The target is PreQ(1) synthase from Actinomycetota.

Target sequence: MEKANQEPVLGRPDSTPTTQIDTFSTEGPVESVHFRSSELTAVCPVTNQPDFYTIDISYSPESICIETKSLKLFLRTFEGVGIFAEHLAPRIANHLGEAVLVPVKVTLEQQIRGGIITTVTSVSNN

Starting nanobody, numbered sequentially along the chain: QVQLVESGGGLVQVGGSLRLSCVVSGSTSSRSILGWYRQAPGKRREMVADITPEGPALYAGSVKGRFTISRDNAKKTSYLQMNNVKPEDTGVYYCRLDDVGVYWGQGTQVTVSS

In silico complex, binder last:
């Protein structure tokens, strides 16, 4: 029997960052979904220092919802990536919007740096 | 100072394949996202694909499964492999670097003919 036991203890790629967003169908009325995570990091392109974010993601599903593990792995693709918050927010929003086919709102709050707290909000196109 | 030069554009038949290259020169971060955008006449420039330094990539829905972006960090080059091309893929393809600023190449024309 091929692949009878696929255990993640061997460091299998199911924990590897990926851009794949998995979805599942709604089975009843869901007015809105909101995710919050403080596990989003990237790098400032100017200073090469880490940027730490709290991200808020919200949408009103029509028929499909974002699966949380795939979302977590997608957010991890930005570790070590040099990107401004103003570019990061719409990139995340648009990718998620394509997955669920409704507008997705993303708010990034960057950890304070130089006495400034930067908050960026983006809503996906279409 | 920072310069992006695309190459590999041209005429390709429907269903065919083409490989675009973008060489980045100048002082740039190795942490920056490299991407490909395209613009058809009368339309706004749209994202086709981009790739992080570690390899995860995003694709527009219209090209997913047909195009593959890759990068060679040592050569500071990104590649766009275009397979099974369609007439809708016709346009000017631009390389983009998202670094301390946004940098664009001059573009390379891709024309898909039947």
């Amino acid at each position: 029997m091929e692949k009878a036991n696929q255990e993640p203890v061997l460091g299998r790629p199911d924990s590897t960052p990926t851009t794949q967003i998995d979805t599942f169908s709604t089975e009843g009325p869901v007015e809105s979904v909101h995710f919050r995570s403080s596990e989003l990091t990237a790098v400032c392109p100017v200073t090469n220092q880490p940027d730490f974010y709290t991200i808020d993601i919200s949408y009103s599903p029509e028929s499909i919802c974002i699966e949380t593990k795939s979302l977590k792995l997608f957010l991890r693709t930005f570790e070590g990536v040099g990107i401004f918050a103003e570019h990061l927010a719409p990139r995340i929003a648009n990718h998620l919007g394509e997955a669920v086919l409704v507008p997705v709102k993303v708010t990034l709050e960057q950890q304070i740096r130089g006495g400034i707290i930067t908050t960026v909000t983006s809503v996906s196109n279409n | 100072q920072v310069q992006l030069v695309e190459s590999g554009g041209g005429l390709v038949q429907v269903g065919g394949s083409l490989r675009l290259s973008c060489v980045v020169s100048g002082s740039t971060s190795s942490r920056s996202i490299l991407g490909w955008y395209r613009q058809a006449p009368g339309k706004r420039r749209e994202m086709v694909a981009d790739i992080t330094p570690e390899g995860p990539a995003l694709y527009a829905g219209s090209v997913k499964g047909r195009f593959t972006i890759s990068r060679d960090n040592a050569k500071k080059t990104s590649y766009l492999q275009m397979n099974n091309v369609k007439p809708e893929d016709t346009g000017v393809y631009y390389c983009r670097l998202d670094d301390v600023g946004v940098y664009w190449g001059q573009g390379t024309q891709v024309t898909v003919s039947s």

All structures and outcomes below are computed predictions of the interface, and none comes from an experiment.

## Mutant 1: R31V, L58Y, V100F

The starting nanobody is the first parent, the design against which a mutant is judged. Its R31 (CDR1) rests against target V43, hydrogen-bonds to N48 and pairs its backbone with that of G82. Binder L58 (CDR2) lies against target T19, R91 and H95, and binder V100 (CDR3) meets target V46.

Together, R31V, L58Y and V100F are predicted to impair binding severely, and the mutant cannot be placed reliably on the target. Valine offers no side-chain hydrogen bond, and the new rings may crowd their sites, but the effects cannot be separated. The parent stays.

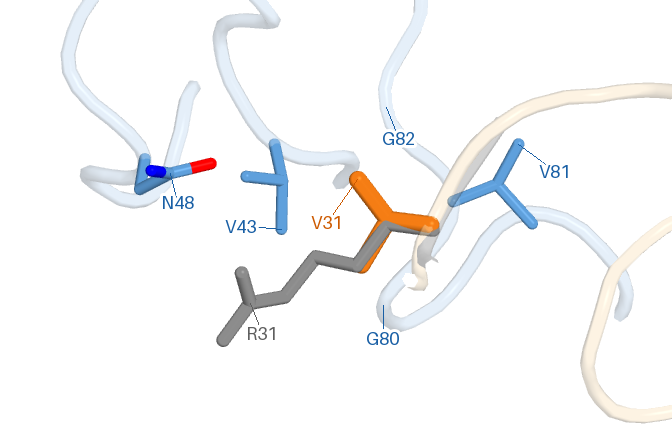
R31V is overlaid on the parent's pose near target V43, N48 and G82, with the old side chain gray, the new one orange and target residues blue. In every panel, a dashed line is a polar contact in that particular model; the text counts only contacts that most of the models share.

## Mutant 2: R31N

R31N alone shortens and neutralizes the binder side chain that reaches target V43 and N48, at the position whose backbone bonds to G82.

The result is a large predicted loss, with no dependable binding geometry. Asparagine can still form hydrogen bonds, so this particular parent may rely on arginine's reach or charge. The swap is not kept.

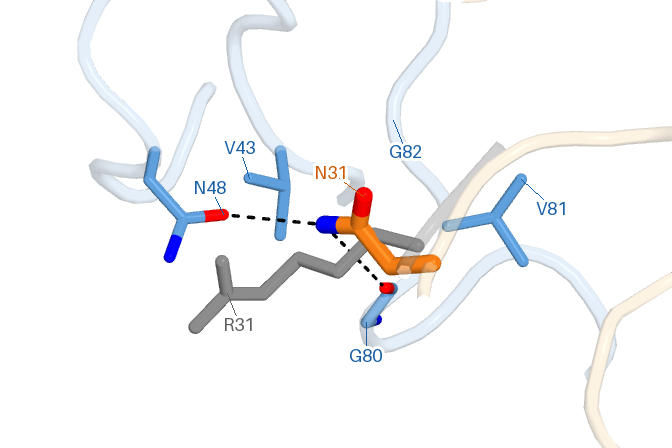
R31N is shown with target V43, N48, G80, V81 and G82.

## Mutant 3: T52Y

Binder T52, in CDR2, sits against V81 in a target loop. T52Y replaces this compact residue with an aromatic one.

The predicted effect is strongly negative, and the position of the nanobody becomes uncertain. A space that suits threonine is probably too tight for a tyrosine ring. T52 stays.

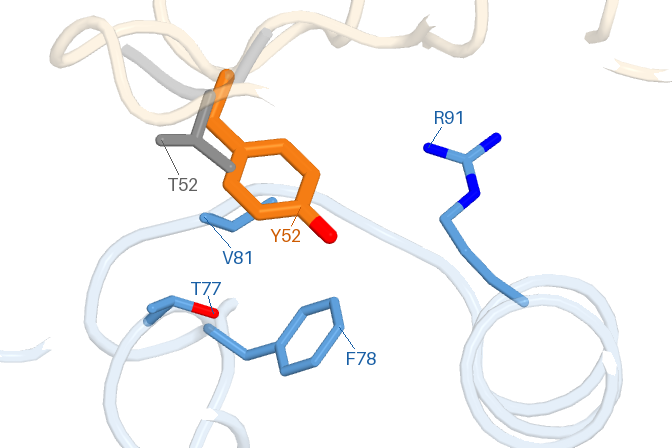
T52Y is shown with target T77, F78, V81 and R91.

## Mutant 4: R96Y

Binder R96, in CDR3, only grazes H87 on a target helix. R96Y trades its positive charge for a ring.

Predicted binding is essentially unchanged. The tyrosine makes no lasting contact with the target, which suggests that neither side chain contributes much here. The parent is retained.

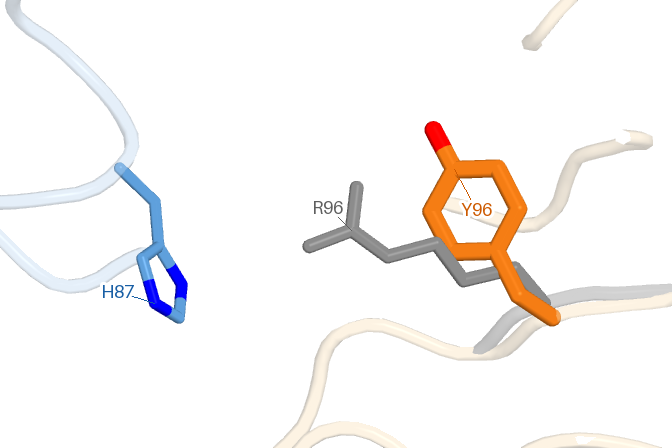
R96Y is shown beside target H87.

## Mutant 5: R31N, P56F, V102T

R31N again replaces the binder residue that engages target V43, N48 and G82. P56F changes a CDR2 proline lying against target T77, and V102T changes a CDR3 valine that brushes target H87.

This combination is predicted to improve binding and becomes the parent. Binder N31 keeps the hydrogen bonds to target N48 and the G82 backbone but gives up V43. Binder F56 covers target P17 as well as T77, while binder T102 still only skims target H87. Elsewhere, binder D98 loses its hydrogen bond and close contact with H87.

Because R31N alone is a predicted loss, the accompanying swaps apparently offset it or change its effect. The phenylalanine is a plausible contributor, since aromatic rings sit well against proline, but no mutant isolates it.

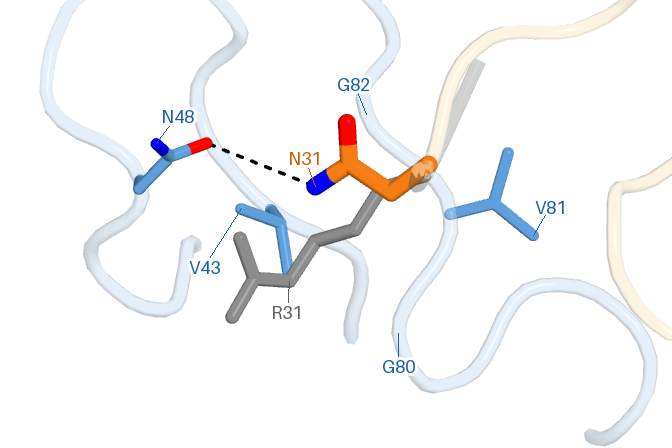
R31N is shown with target V43, N48, G80, V81 and G82.

## Mutant 6: Y59I

Y59I puts a branched aliphatic residue in place of a CDR2 tyrosine that has no consistent contact with the target.

The swap is neutral for predicted binding. Binder I59 makes only a glancing contact with target E98, so the position probably lies at the margin of the interface. Y59 is kept.

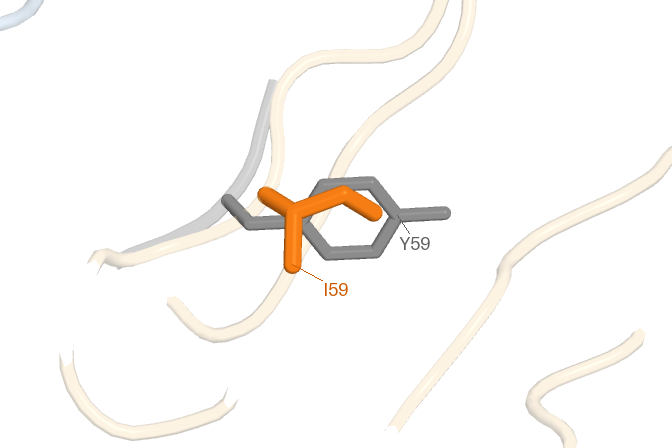
Y59I is shown with no target residue near enough to be drawn.

## Mutant 7: S29N, I33K, R96K

In CDR1, binder S29 lightly contacts target N48, and binder I33 presses against target V81 and R91. Binder R96 grazes target H87. The swaps are S29N, I33K and R96K.

A large predicted loss follows, and no trustworthy complex emerges. I33K is the leading suspect, because it brings a positive charge beside a hydrophobic valine and a positive arginine on the target, although the other swaps may share the blame. None is kept.

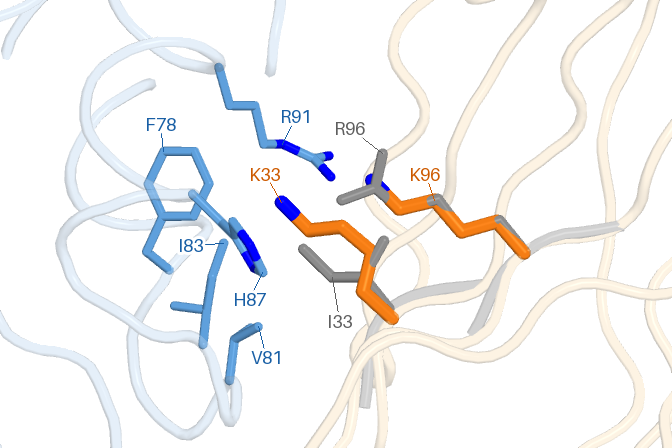
I33K and R96K are overlaid on the parent's pose near target V81, H87 and R91.

## Mutant 8: D50R

Binder D50, in CDR2, forms a salt bridge with R91 on a target helix. D50R reverses the charge and lengthens the side chain.

This swap is predicted to impair binding greatly, leaving the nanobody without a well-defined placement. The likely cause is that an attractive ion pair gives way to a bulky arginine facing another arginine. D50 remains.

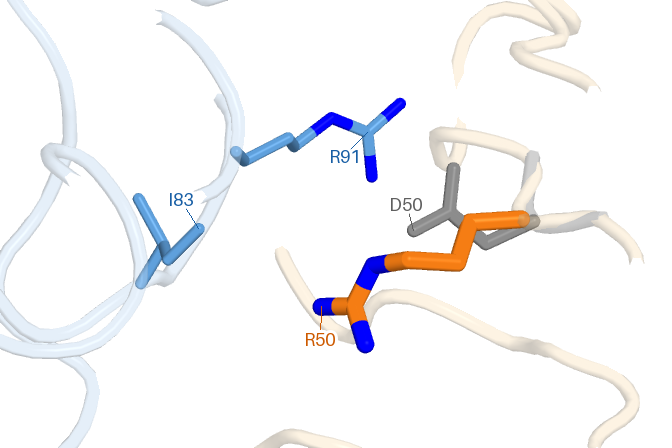
D50R is overlaid on the parent's pose beside target I83 and R91.

## Mutant 9: P53S, Y59S, R96K

Binder P53, in CDR2, rests on target V81. Binder Y59 has no regular target partner, and R96 is only faintly in touch with target H87. The mutant carries P53S, Y59S and R96K.

The predicted effect is sharply negative, and the binding mode is unresolved. Positions 59 and 96 have each tolerated a different swap, which points tentatively to P53S. Serine would remove both a nonpolar contact and proline's restraint on the loop. The parent is unchanged.

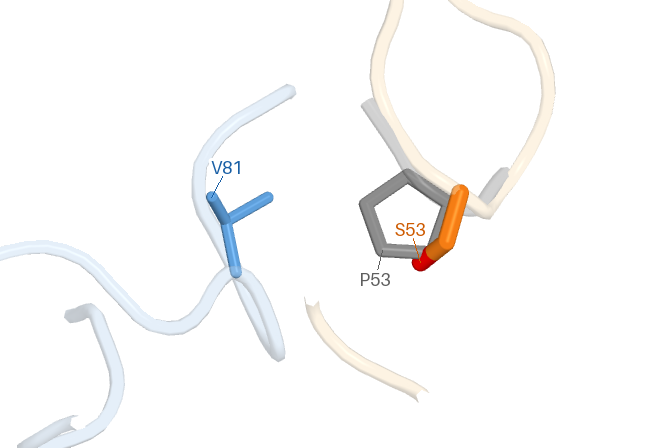
P53S is shown beside target V81.

## Mutant 10: V100F

In the current parent, binder V100 lies at the fringe of target P45, V46 and F84. V100F, now tested alone, offers these nonpolar residues a larger hydrophobic side chain.

The mutant shows a large predicted loss and has no reliable docked position. Light contact evidently need not mean spare room, and the ring may collide with the target or distort CDR3. This swap could also account for the predicted loss in mutant 1. V100 stays.

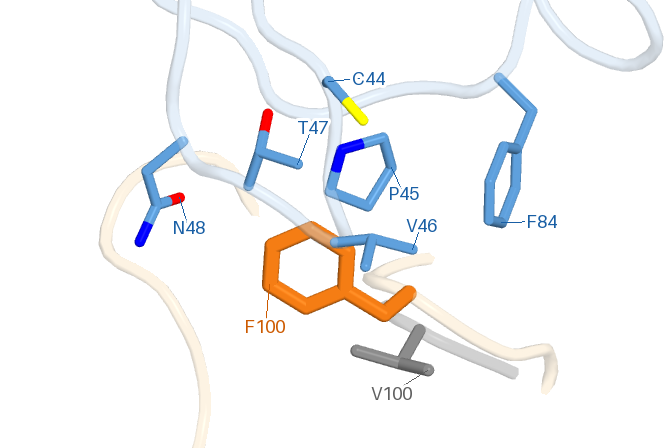
V100F is overlaid on the parent's pose near target P45, V46 and F84.

## Mutant 11: D50E, P53V, D98A

D50E lengthens the binder's salt-bridge partner for target R91. P53V replaces the proline against target V81, and D98A removes a CDR3 carboxylate that skirts target G82 and H87.

The set is predicted to impair binding heavily, and the complex is poorly defined. Glutamate preserves the charge but may misplace it, valine may alter the CDR2 turn, and alanine reduces the negative charge facing the target. Any of these could matter, and all are discarded.

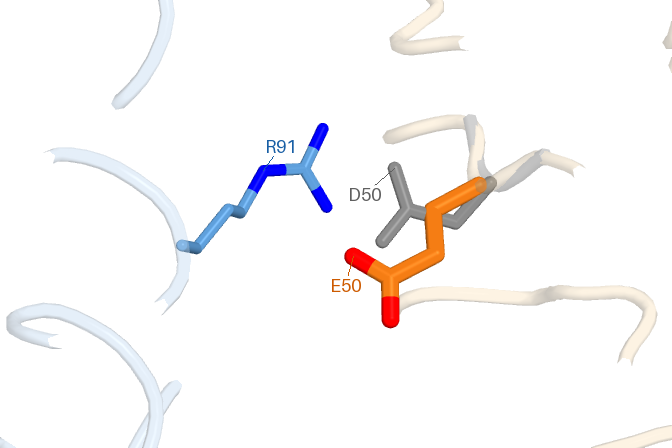
D50E is overlaid on the parent's pose beside target R91.

## Mutant 12: N31T, F56I, V100I

Binder N31 hydrogen-bonds to target N48 and G82, binder F56 covers target P17 and T77, and binder V100 borders target P45, V46 and F84. N31T, F56I and V100I put a beta-branched residue at each site.

The predicted loss is large, with no convincing arrangement of the chains. Threonine may fall short of target N48, while isoleucine lacks a flat face at position 56 and adds bulk at 100. The cause cannot be narrowed further, and the parent stands.

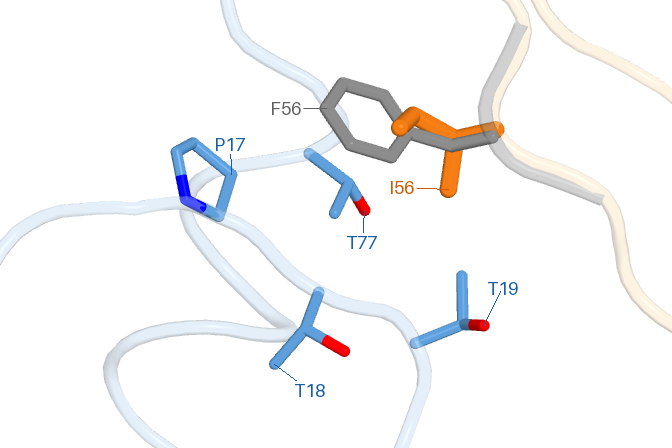
F56I is overlaid on the parent's pose near target P17, T18, T19 and T77.

## Mutant 13: N31Q, I33Y, R96S

N31Q extends the binder amide that bonds to target N48, next to the backbone link with G82. I33Y replaces the residue against target V81 and R91, and R96S shortens the one grazing target H87.

The effect on predicted binding is strongly negative, and the nanobody finds no clear position. A rigid tyrosine may not fit beside target V81, or the longer amide may misalign its hydrogen bond, but neither swap is tested alone. The mutant is dropped.

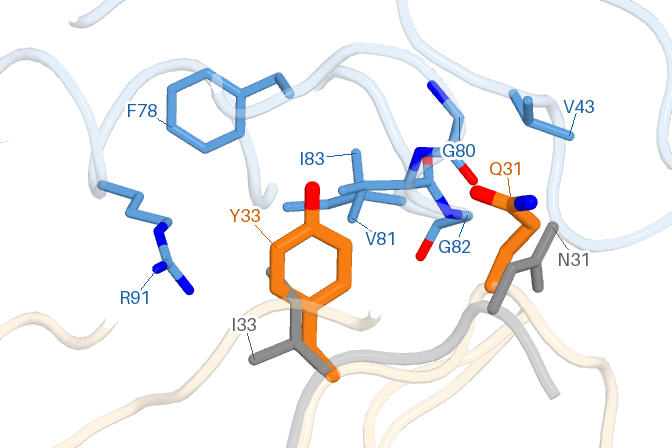
I33Y and N31Q are overlaid on the parent's pose near target V43, V81, G82 and R91.

## Mutant 14: I33M

I33M changes only the CDR1 residue that contacts target V81 and R91, exchanging a branched hydrophobic side chain for an unbranched one.

The swap yields a predicted gain, and this mutant becomes the parent. Binder M33 stays against target V81 but no longer lies closely against R91. Binder R96 now comes near target R91, normally an unfavorable pairing of positive charges. These contacts do not explain the gain, though flexible, uncharged methionine may fit beside V81 with less strain.

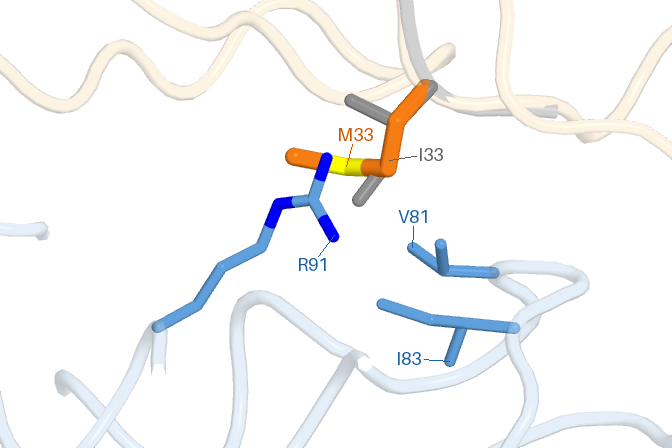
I33M is shown with target V81, I83 and R91.

## Mutant 15: L58Y, D98Y, T102A

In this parent, binder L58 nestles against target T19, F74 and H95, and binder D98 forms a salt bridge with target R91. Binder T102 brushes target H87. The swaps are L58Y, D98Y and T102A.

They are predicted to impair binding substantially, and no credible placement results. D98Y removes an ion-pair partner, and L58Y may overfill a site suited to leucine, although the individual effects are unknown. The parent is kept.

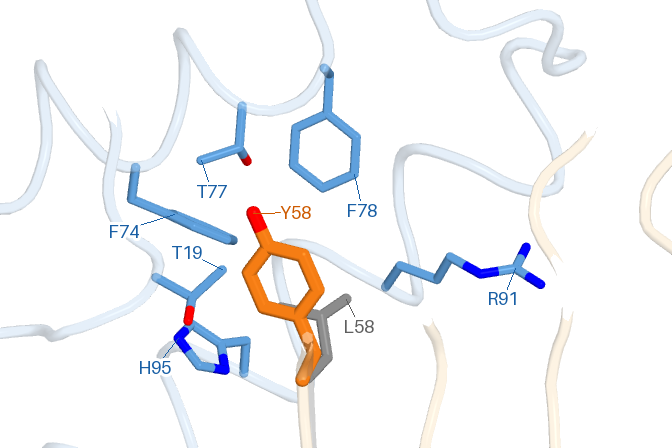
L58Y is overlaid on the parent's pose near target T19, F74, R91 and H95.

## Mutant 16: N31D, F56G, L58Q

N31D places a charge on the binder residue bonded to target N48 and G82. F56G removes the ring lying on target P17, T18 and T77, and L58Q makes the contact with target T19, F74 and H95 polar.

A large predicted loss results, with the nanobody's orientation in doubt. The CDR2 swaps probably strip away much of the nonpolar contact, and aspartate, unlike asparagine, cannot donate a side-chain hydrogen bond. None is carried forward.

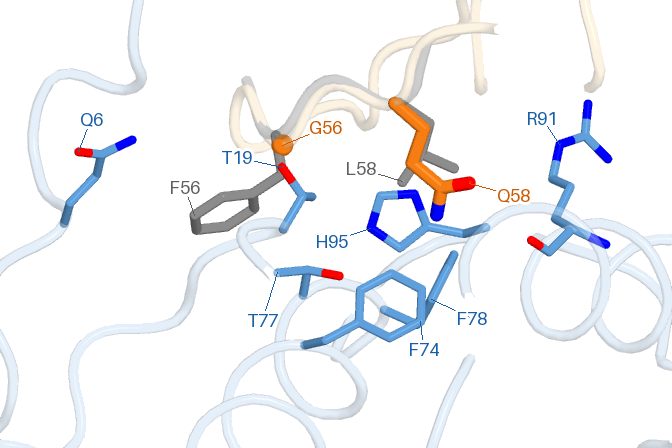
L58Q and F56G are overlaid on the parent's pose near target T19, F74, T77 and H95.

## Mutant 17: E54N, D99H, V100T

Binder E54, in CDR2, has no persistent target contact. In CDR3, binder D99 skims target P45 and F84, and binder V100 skims these and V46. E54N and D99H remove negative charges, while V100T adds polarity at a similar size.

Predicted binding stays about level. Binder N54 remains unengaged, and H99 and T100 keep the same light contacts. Binder M33 gains contact with target R91, and binder D98 gains a hydrogen bond to target H87, without a net benefit. Threonine's resemblance to valine may explain why it is tolerated where phenylalanine is not. The parent is retained.

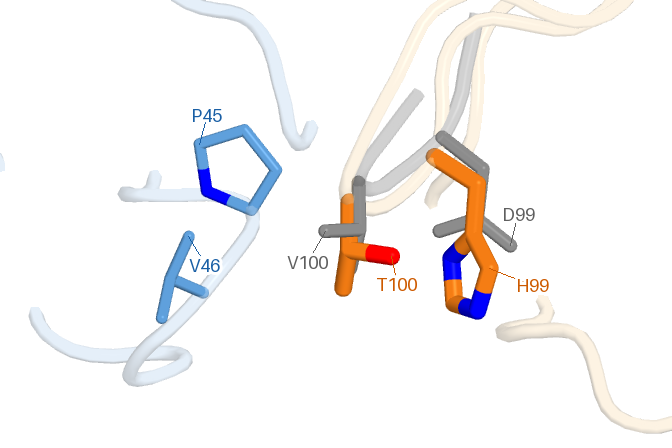
V100T and D99H are shown with target P45 and V46.

## The final design

The best design is mutant 14, which carries R31N, I33M, P56F and V102T. It has a confidently modelled interface and a large predicted gain in binding over the starting nanobody.

Final sequence: QVQLVESGGGLVQVGGSLRLSCVVSGSTSSNSMLGWYRQAPGKRREMVADITPEGFALYAGSVKGRFTISRDNAKKTSYLQMNNVKPEDTGVYYCRLDDVGTYWGQGTQVTVSS

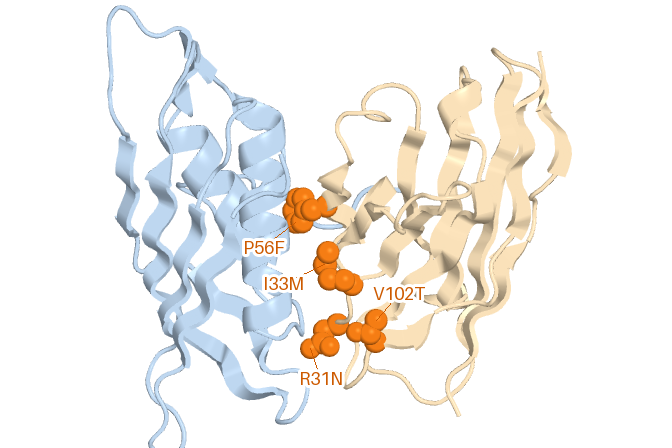
The final complex is shown with the target pale blue, the binder pale orange and side chains that differ from the start as orange spheres.

The predictions favor a binder that meets target R91 with negative charge, supplied by D50 and D98, and surrounds target V81 with modest, uncharged side chains: M33, T52 and P53. Nonpolar contact extends through binder F56 on target P17, T18 and T77, and binder L58 on target T19, F74 and H95. Backbone hydrogen bonds join binder A57 to target T19 and binder position 31 to target G82. Position 31 also appears to need a hydrogen-bonding side chain for target N48, though asparagine is favored there only alongside P56F and V102T.

Single swaps argue most clearly against arginine at binder position 50, tyrosine at 52 and phenylalanine at 100. Combined swaps suggest, less firmly, avoiding lysine or tyrosine at 33, replacement of proline at 53, loss of the ring at 56, tyrosine or glutamine at 58, and loss of the acid at 98. Binder positions 54, 59, 96 and 99 each accept at least one swap with little predicted change, so the predictions favor conserving charge and close fit around target R91 and V81 over adding bulk at the edges.